# Fitting a nanobody to the loops of PTPN20

An arginine sits between a tyrosine and an aspartate in a surface loop of human PTPN20 (tyrosine-protein phosphatase non-receptor type 20). Its side chain offers a binder several kinds of chemistry: a positive charge, hydrogen-bond donors and a flat face to pack against.

The target sequence is: IMQEFMALELKNLPGEFNSGNQPSNREKNRYRDILPYDSTRVPLGKSKDYINASYIRIVNCGEEYFYIATQGPLLSTIDDFWQMVLENNSNVIAMITREIEGGIIKCYHYWPISLKKPLELKHFRVFLENYQILQYFIIRMFQVVEKSTGTSHSVKQLQFTKWPDHGTPASADSFIKYIRYARKSHLTGPMVVHCSAGIGRTGVFLCVDVVFCAIVKNCSFNIMDIVAQMREQRSGMVQTKEQYHFCYDIVLEV

The starting nanobody is: EVQLVESGGGVVQPGGSLRLSCAASGFYVSSYELYWYRQAAGIERELIASITSGGSTNYVDSVKGRFTISRDNSENTMYLQMNSLRAEDTGLYYCVKGYRSGYDSRYHLDYWGQGTLVTVSS

Folding the sequences together gives this model.
């Protein structure tokens, strides 16, 4: 396991970060050193505006699994985030962080707080239709209305609330149930997955989701290969050796 | 474009109070770790106070209990309230925006204001 992670860390990947490094886009990044590759970044609208987000396509046993890996939205990027979700027709957002951890904002509160008052954005209105608080994650149902057309879209957000400030969860069981619920909830578009930076916990989620799908189909899988594919499309996916080991730990419990 | 503009410096007697302001543009003060540094003549710049994106504050021992860092998200402004001022508080005070590395949780200093001068003298 450790030798595999070291091999992944030493691999040189020929990607560029020109869009994320433009001065006009620097403040759209939560972490200036975690950027999407130009070739796989998610464009916004016809002008292909910038958001810190990457398309991820993982191929295993002839099946393709499609995701958007992204950072936790900033106050300044909330409109962009909802635009991305809608333009890609995504119906699931997997949020693998609390808003504040260790006194640090990891993700801005980008959704409406109450059932009564929608979130008013420049081009969209977001309604919280329903929510359910479970032991390890919160389910929120949103209706997103584009102001110019009146077109509406249903989006389910799943917020995992029990990832510890340091390390990985002590119980894999809660995270397994979370991933399975997210997969079962998926209907359209790529699954949007984020934590704070969009590479660590997000990478674990994607890896384990692909493995679970492979198990259901009685297909082989290789965690190192899956992580290598992700890293070609968003730099640094599965951020630490502990997170990499956790991918194996979760799979062995199934 | 990121800009940080300090104001509120001036001349004050020992024991007095002063409030510094740092008006920010090009980013939201609520999203980043922010700092006050000061520089006395002939001395290197020193960190005196910080505020995290989540609102946690930290102070160097020499100002603890006398200085308070805060921010106003609606005005996009950071403040430093300085009480019980001493002659050794004299210096140029800088507002600084940092960023935290996504890989190692260490923070780095990114943009600096021009500074505002505080003189504590009788």

A script makes each variant by substituting residues in the best design so far, all within the binding loops CDR1, CDR2 and CDR3. Every structure, and every gain, loss or tie, is a computational estimate and has not been measured. Residues are numbered sequentially along each chain, without an antibody numbering scheme. The starting nanobody has no reliably modelled position on the target.

## The CDR1 and CDR3 loops

Tyr28Gln/Tyr99Gln ranks just as poorly as the starting design, which stays in place. Exchanging an aromatic ring for a flexible amide in both CDR1 and CDR3 leaves the binding mode unresolved, so there are no contacts to interpret.

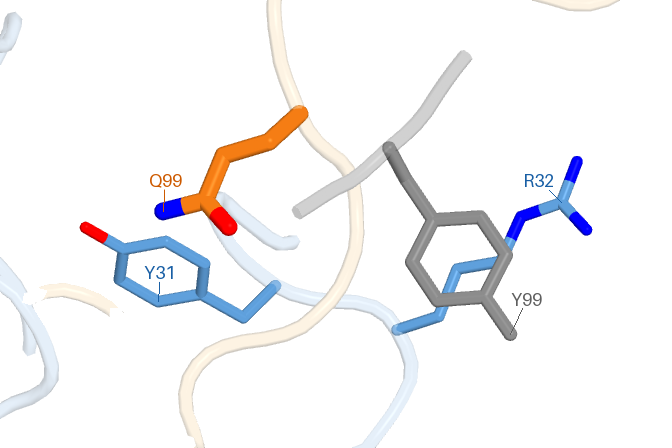
Tyr99Gln is shown with the old side chain in gray, the new one in orange, and target Tyr31 and Arg32 in blue. In every panel, a dashed line is a polar contact in that particular model; the text counts only contacts that most of the models share.

Tyr28Thr/Gly102Tyr ranks slightly higher and becomes the best design so far. CDR1 loses a ring, while CDR3 gains one where it had no side chain. Replacing glycine can stiffen a loop and add packing surface, but the complex is still too uncertain to show either effect.

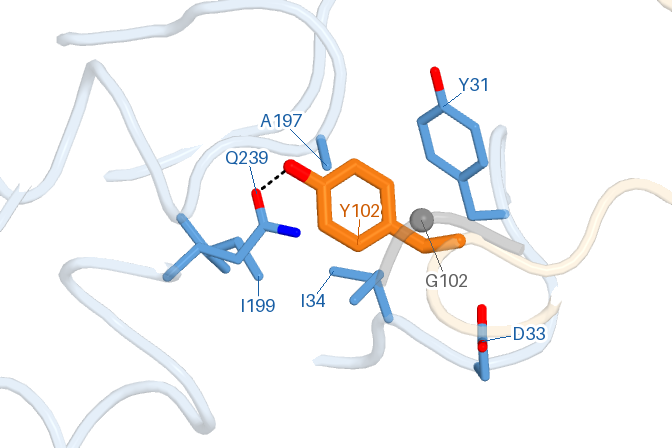
Gly102Tyr is shown with target Tyr31, Asp33, Ile34, Ala197, Ile199 and Gln239.

Val29Phe/Ser30Tyr/His108Tyr is probably inferior by the score and is dropped. It places larger, aromatic side chains at two CDR1 positions and one in CDR3. Neither this variant nor its parent docks convincingly, leaving the apparent decline unexplained.

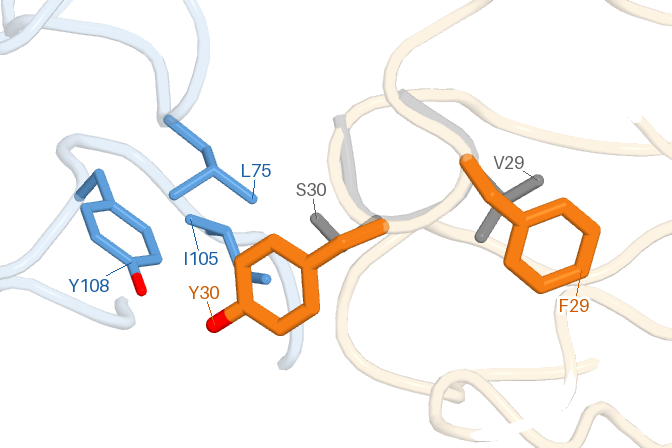
Val29Phe and Ser30Tyr appear with target Leu75, Ile105 and Tyr108.

## Around target Arg32 and Leu75

Tyr99Gln/His108Tyr is predicted to boost binding, and both substitutions are carried forward. The nanobody now takes a defined position. Its Gln99 donates a hydrogen bond to the backbone of target Asn29, and both new CDR3 side chains lie against target Arg32, whose flat guanidinium group suits amides and rings. Each substitution has appeared before in other company without helping, so neither can take sole credit.

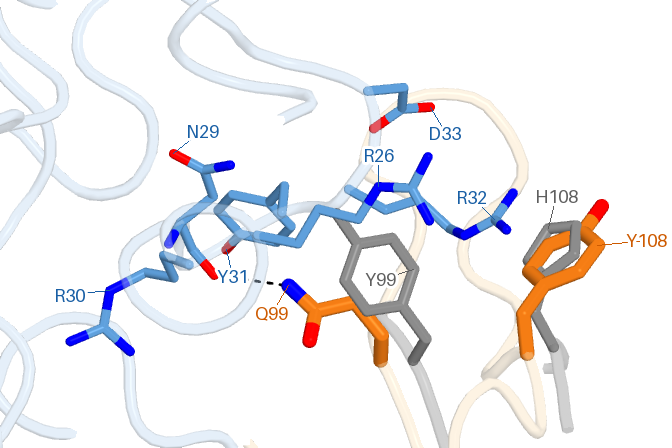
Tyr99Gln and His108Tyr appear with target Asn29, Arg32 and their neighbors.

Thr28Ile/Ser31Glu/Gln99Tyr is predicted to be neutral and is not kept. Binder Ile28 packs against target Leu75 and Ser76, where threonine only grazed the leucine. Glu31, replacing a serine with no lasting contact, meets target Leu74, Leu75 and Tyr108 and hydrogen-bonds to the Leu75–Ser76 stretch. Tyr99 trades the bond to target Asn29 for one to Arg32. Meanwhile, binder Arg100 and Ser101 lose contacts with target Tyr31 and Arg32, which may cancel the gains.

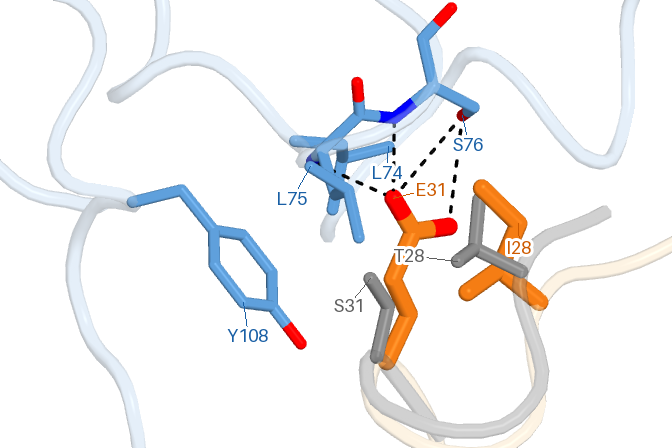
Ser31Glu and Thr28Ile are drawn with target Leu74, Leu75, Ser76 and Tyr108.

Ser31Glu/Gln99Tyr/Tyr108His ranks about level, leaving the best design so far unchanged. Binder Glu31 again bonds to the backbone of target Leu75 and Ser76 and to the serine's hydroxyl, and binder Lys97 gains a salt bridge to target Glu27. In possible compensation, binder Asp110 comes near that same negative charge. Target Arg32 keeps its packing with position 99 but loses it with binder positions 101 and 108.

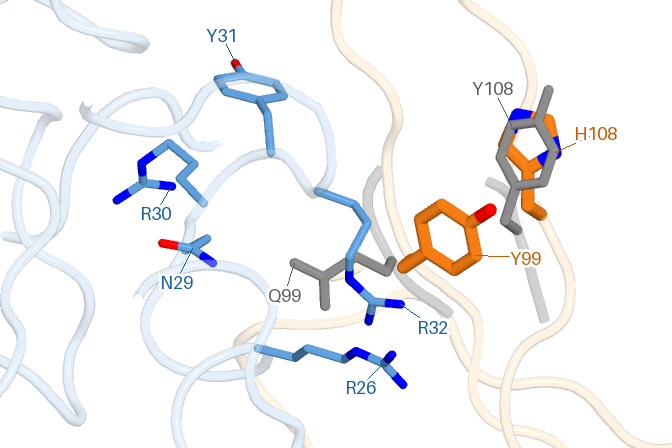
Gln99Tyr and Tyr108His are drawn with target Arg26, Asn29 and Arg32.

Gln99Tyr/Asp104Gly/Tyr108His is predicted to diminish binding and is discarded. The modelled complex loses its definition. Binder Asp104 had no persistent target contact, so glycine may act by loosening CDR3, although the other two substitutions also undo the pair that first gave a defined complex.

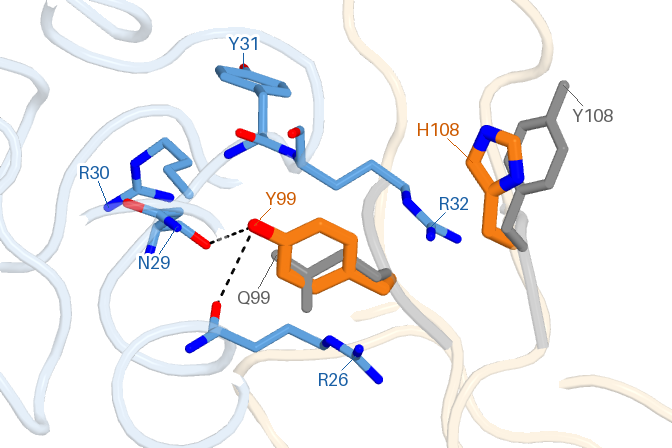
Gln99Tyr and Tyr108His appear with target Arg26 and Asn29 through Arg32.

Ser30Leu/Ser53Asp/Gln99Tyr is predicted to be neutral and is set aside. Binder Leu30 finds a hydrophobic partner in target Leu75, while Asp53 in CDR2 just reaches target Arg30 and Ile105. Tyr99 spreads across target Arg26, Tyr31 and Arg32, covering more than glutamine did. The loss of a salt bridge between binder Asp110 and target Arg32 may offset this packing.

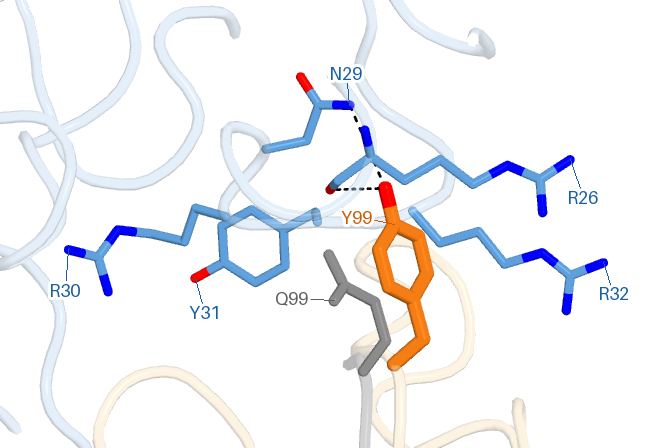
Gln99Tyr is shown with target Arg26, Asn29, Tyr31 and Arg32.

Ser30Arg/Ser31Glu/Gln99Tyr/Ser105Glu also roughly ties and is not adopted. Binder Arg30 leans on target Tyr108, Glu31 repeats its bonds to the target backbone, and Tyr99 bonds to the backbone around target Arg32. Binder position 105 stays out of steady contact. As one possible cost, binder Ser101 and Tyr108 both let go of target Arg32.

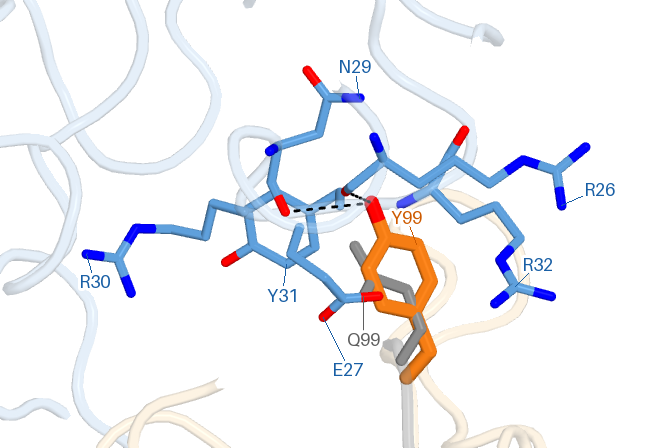
Gln99Tyr is shown with target Arg26, Glu27, Asn29 and Arg32.

## CDR2, target Ile105 and the neighboring loops

Ser31Glu/Ser53Asp/Gln99Tyr/Tyr108His ranks far higher, and all four substitutions are kept. Binder Glu31 rests on target Leu74 and hydrogen-bonds to the Leu75 and Ser76 backbone and the Ser76 hydroxyl, a natural set of donors for a carboxylate. Tyr99 packs against target Arg32, His108 leaves it, and binder Lys97 pairs with target Glu27.

This variant differs from the neutral Ser31Glu/Gln99Tyr/Tyr108His only by Ser53Asp, so the aspartate makes the difference in this setting. Yet it came with no gain alongside Ser30Leu/Gln99Tyr, which suggests that it depends on its companions. Its faint contact with target Ile105 does not explain so large an effect.

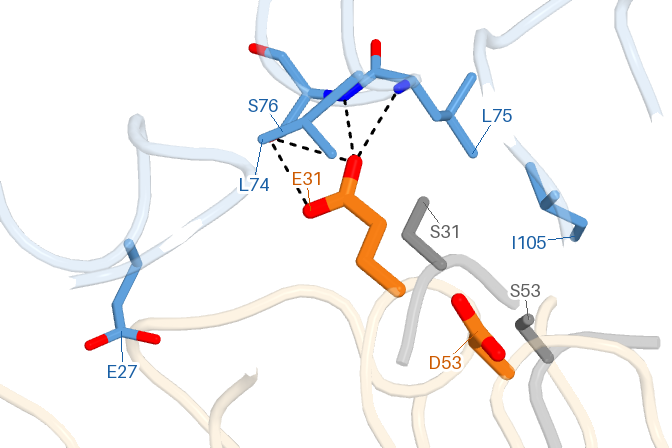
Ser31Glu and Ser53Asp appear with target Glu27, Leu74, Leu75, Ser76 and Ile105.

Gly54Ser/Asn58Tyr/Tyr107Trp is predicted to be beneficial and becomes the best design so far. Binder Ser54 supplies a side chain to pack against target Ile105, which glycine hardly reached. Binder positions 58 and 107 have no steady contact before or after. The new packing is a plausible contributor, but indirect effects of the two aromatic residues cannot be excluded.

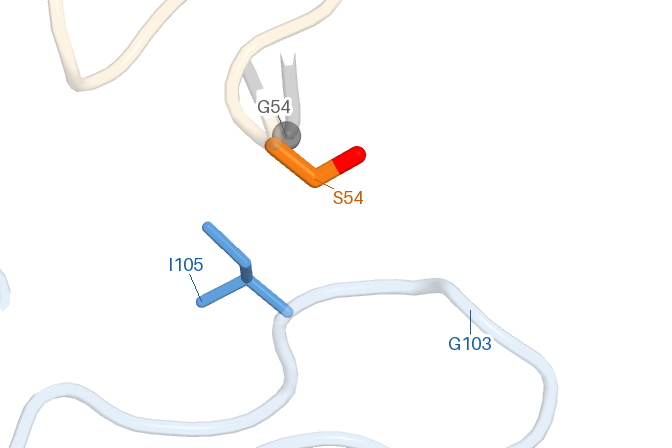
Gly54Ser is drawn with target Gly103 and Ile105.

Ser30Phe/Arg100Phe is predicted to be strongly deleterious and is rejected. Binder Arg100 had packed against target Tyr31, paired backbones with Arg32 and bonded to the Ile105 backbone, despite the nearby positive charge of target Arg30. The backbone of binder Ser30 had bonded to target Tyr108. Now no dependable complex emerges. Phenylalanine's side chain cannot donate hydrogen bonds as arginine's does, a likely cause, though the ring at position 30 may share the blame.

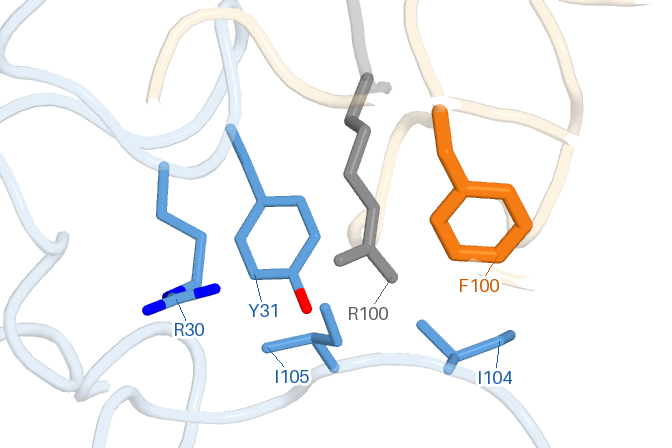
Arg100Phe is drawn with target Arg30, Tyr31, Ile104 and Ile105.

Glu33His/Ser54Thr is superior by the score and is carried forward. Binder Thr54 sits against target Ile105 as serine did, with an extra methyl group. Binder position 33 sheds a negative charge but has no lasting target contact in either form. The contacts give no clear reason for the gain.

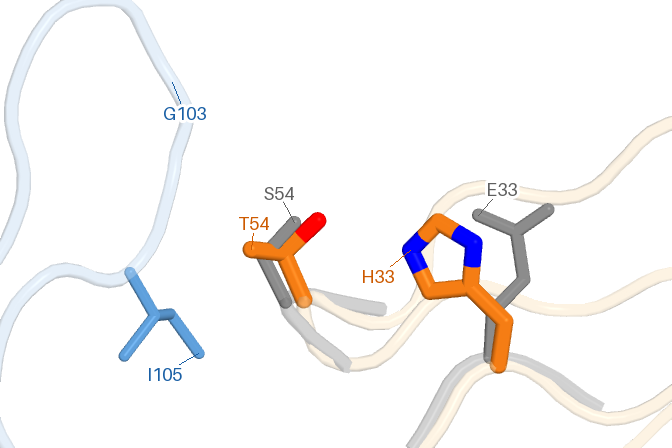
Ser54Thr and Glu33His appear with target Gly103 and Ile105.

## Target Asp33, Leu75 and Ile105

Ser30Arg/Tyr58Asn/Ser101Thr leaves the ranking about the same and is not retained. Binder Arg30 hydrogen-bonds to target Tyr108, while position 58 still has no steady partner. Thr101 packs against target Asp33 in place of serine's hydrogen bond, and binder Tyr103 shifts its packing from target Asp33 to Ile199. These look like exchanges of similar value.

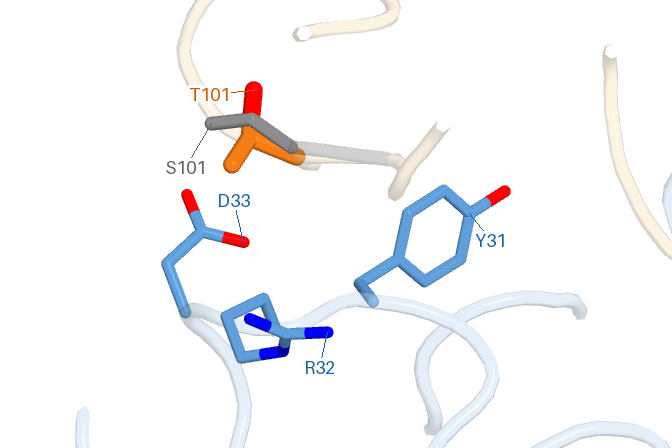
Ser101Thr is shown with target Tyr31, Arg32 and Asp33.

Thr28Ile/Thr54Ser is predicted to be neutral, so both threonines stay. The larger, more hydrophobic Ile28 turns a glancing contact with target Leu75 and Ser76 into packing. Perhaps balancing this, Ser54 only brushes target Ile105, and binder Phe27 and Tyr32 stop packing against target Glu27.

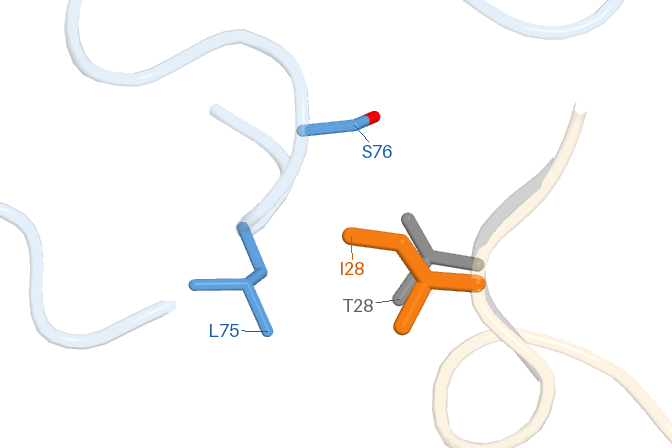
Thr28Ile is shown with target Leu75 and Ser76.

Thr54Leu/Arg100Asp/Ser101Trp ranks far lower and is discarded. The nanobody can no longer be placed reliably. A short acid replaces the arginine that reached target Tyr31 and Ile105, a bulky indole replaces the serine bonded to target Asp33, and position 54 grows. Any of these could be responsible, but both variants that remove binder Arg100 fall sharply, suggesting that it matters.

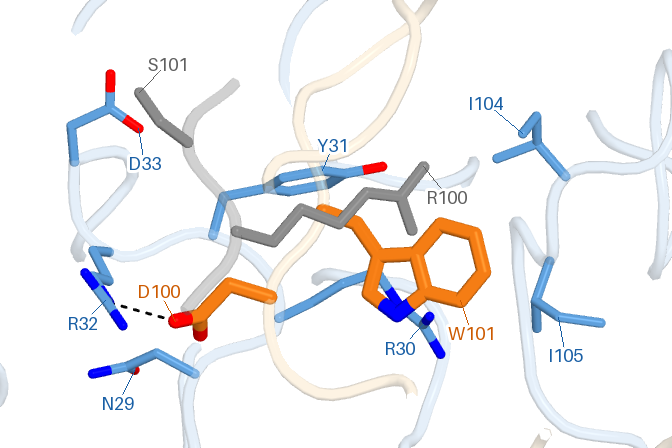
Arg100Asp and Ser101Trp appear with target Arg30, Tyr31, Arg32, Asp33 and Ile105.

Thr54Ser alone is predicted to be neutral, and threonine is retained. Either side chain packs against target Ile105, so the methyl group seems to add little. By inference, the earlier gain from Glu33His/Ser54Thr owes more to binder His33, possibly through charge or loop shape.

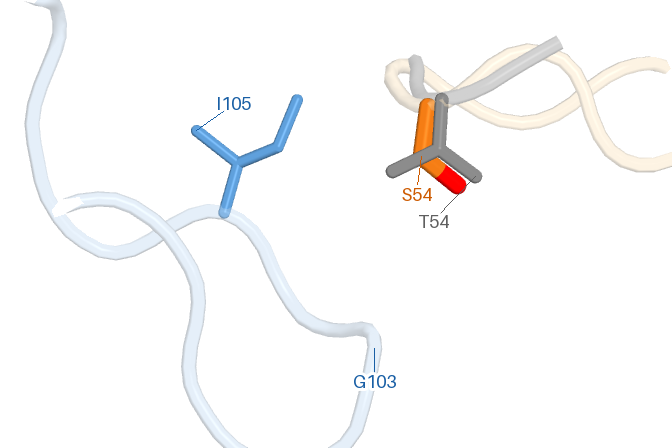
Thr54Ser is drawn with target Gly103 and Ile105.

Thr28Ile/Ser101Thr ranks slightly higher and is kept. Binder Ile28 again settles onto target Leu75 and Ser76, and Thr101 exchanges a hydrogen bond for packing at target Asp33. Binder Tyr103 moves onto target Ile199, while binder Phe27 loses its packing with target Glu27. Better hydrophobic contact may explain the small gain, though both substitutions also occur in neutral variants.

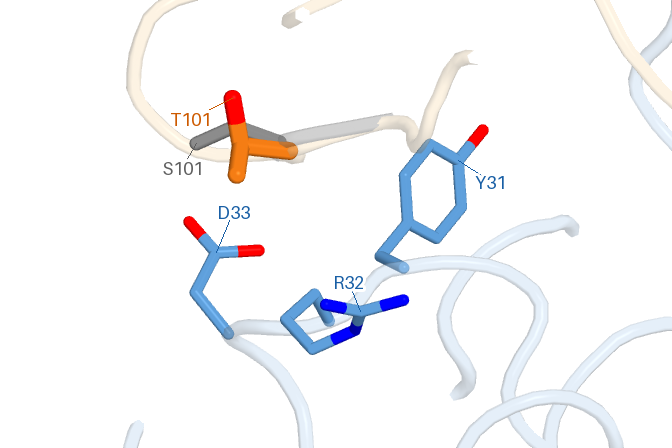
Ser101Thr is drawn with target Tyr31, Arg32 and Asp33.

## The whole interface

This last variant is the best overall, ranking far above the start with a confidently predicted interface. Its net changes are Tyr28Ile/Ser31Glu/Glu33His/Ser53Asp/Gly54Thr/Asn58Tyr/Ser101Thr/Gly102Tyr/Tyr107Trp.

Its sequence is: EVQLVESGGGVVQPGGSLRLSCAASGFIVSEYHLYWYRQAAGIERELIASITDTGSTYYVDSVKGRFTISRDNSENTMYLQMNSLRAEDTGLYYCVKGYRTYYDSRWHLDYWGQGTLVTVSS

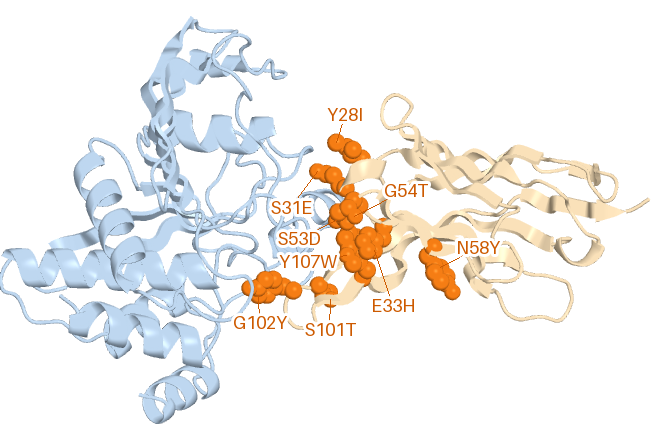
The final complex shows the target in pale blue and the binder in pale orange, with side chains that differ from the start as orange spheres.

The predictions favor a CDR3 that follows the target's Tyr31–Ile34 loop. Binder Tyr99 covers target Arg32, Arg100 pairs with its backbone while reaching Ile105, and a small serine or threonine at 101 meets target Asp33. Binder Tyr102 lies among target Tyr31, Ile34, Ala197 and Ile199 and bonds to Gln239, with binder Tyr103 packing alongside. Binder Lys97 and Asp110 add salt bridges to target Glu27 and Arg32, respectively.

In CDR1 and CDR2, the predictions favor glutamate at 31 to accept hydrogen bonds from target Leu75 and Ser76, combined with aspartate at 53. Serine or threonine at 54 suits target Ile105, histidine appears preferable to glutamate at 33, and isoleucine at 28 offers at most a small advantage.

They argue against combinations that replace binder Arg100, crowd position 101 or put glycine at 104. They also caution against judging a substitution by its new contacts alone, since on this surface a contact gained by one loop often comes with a contact lost by another.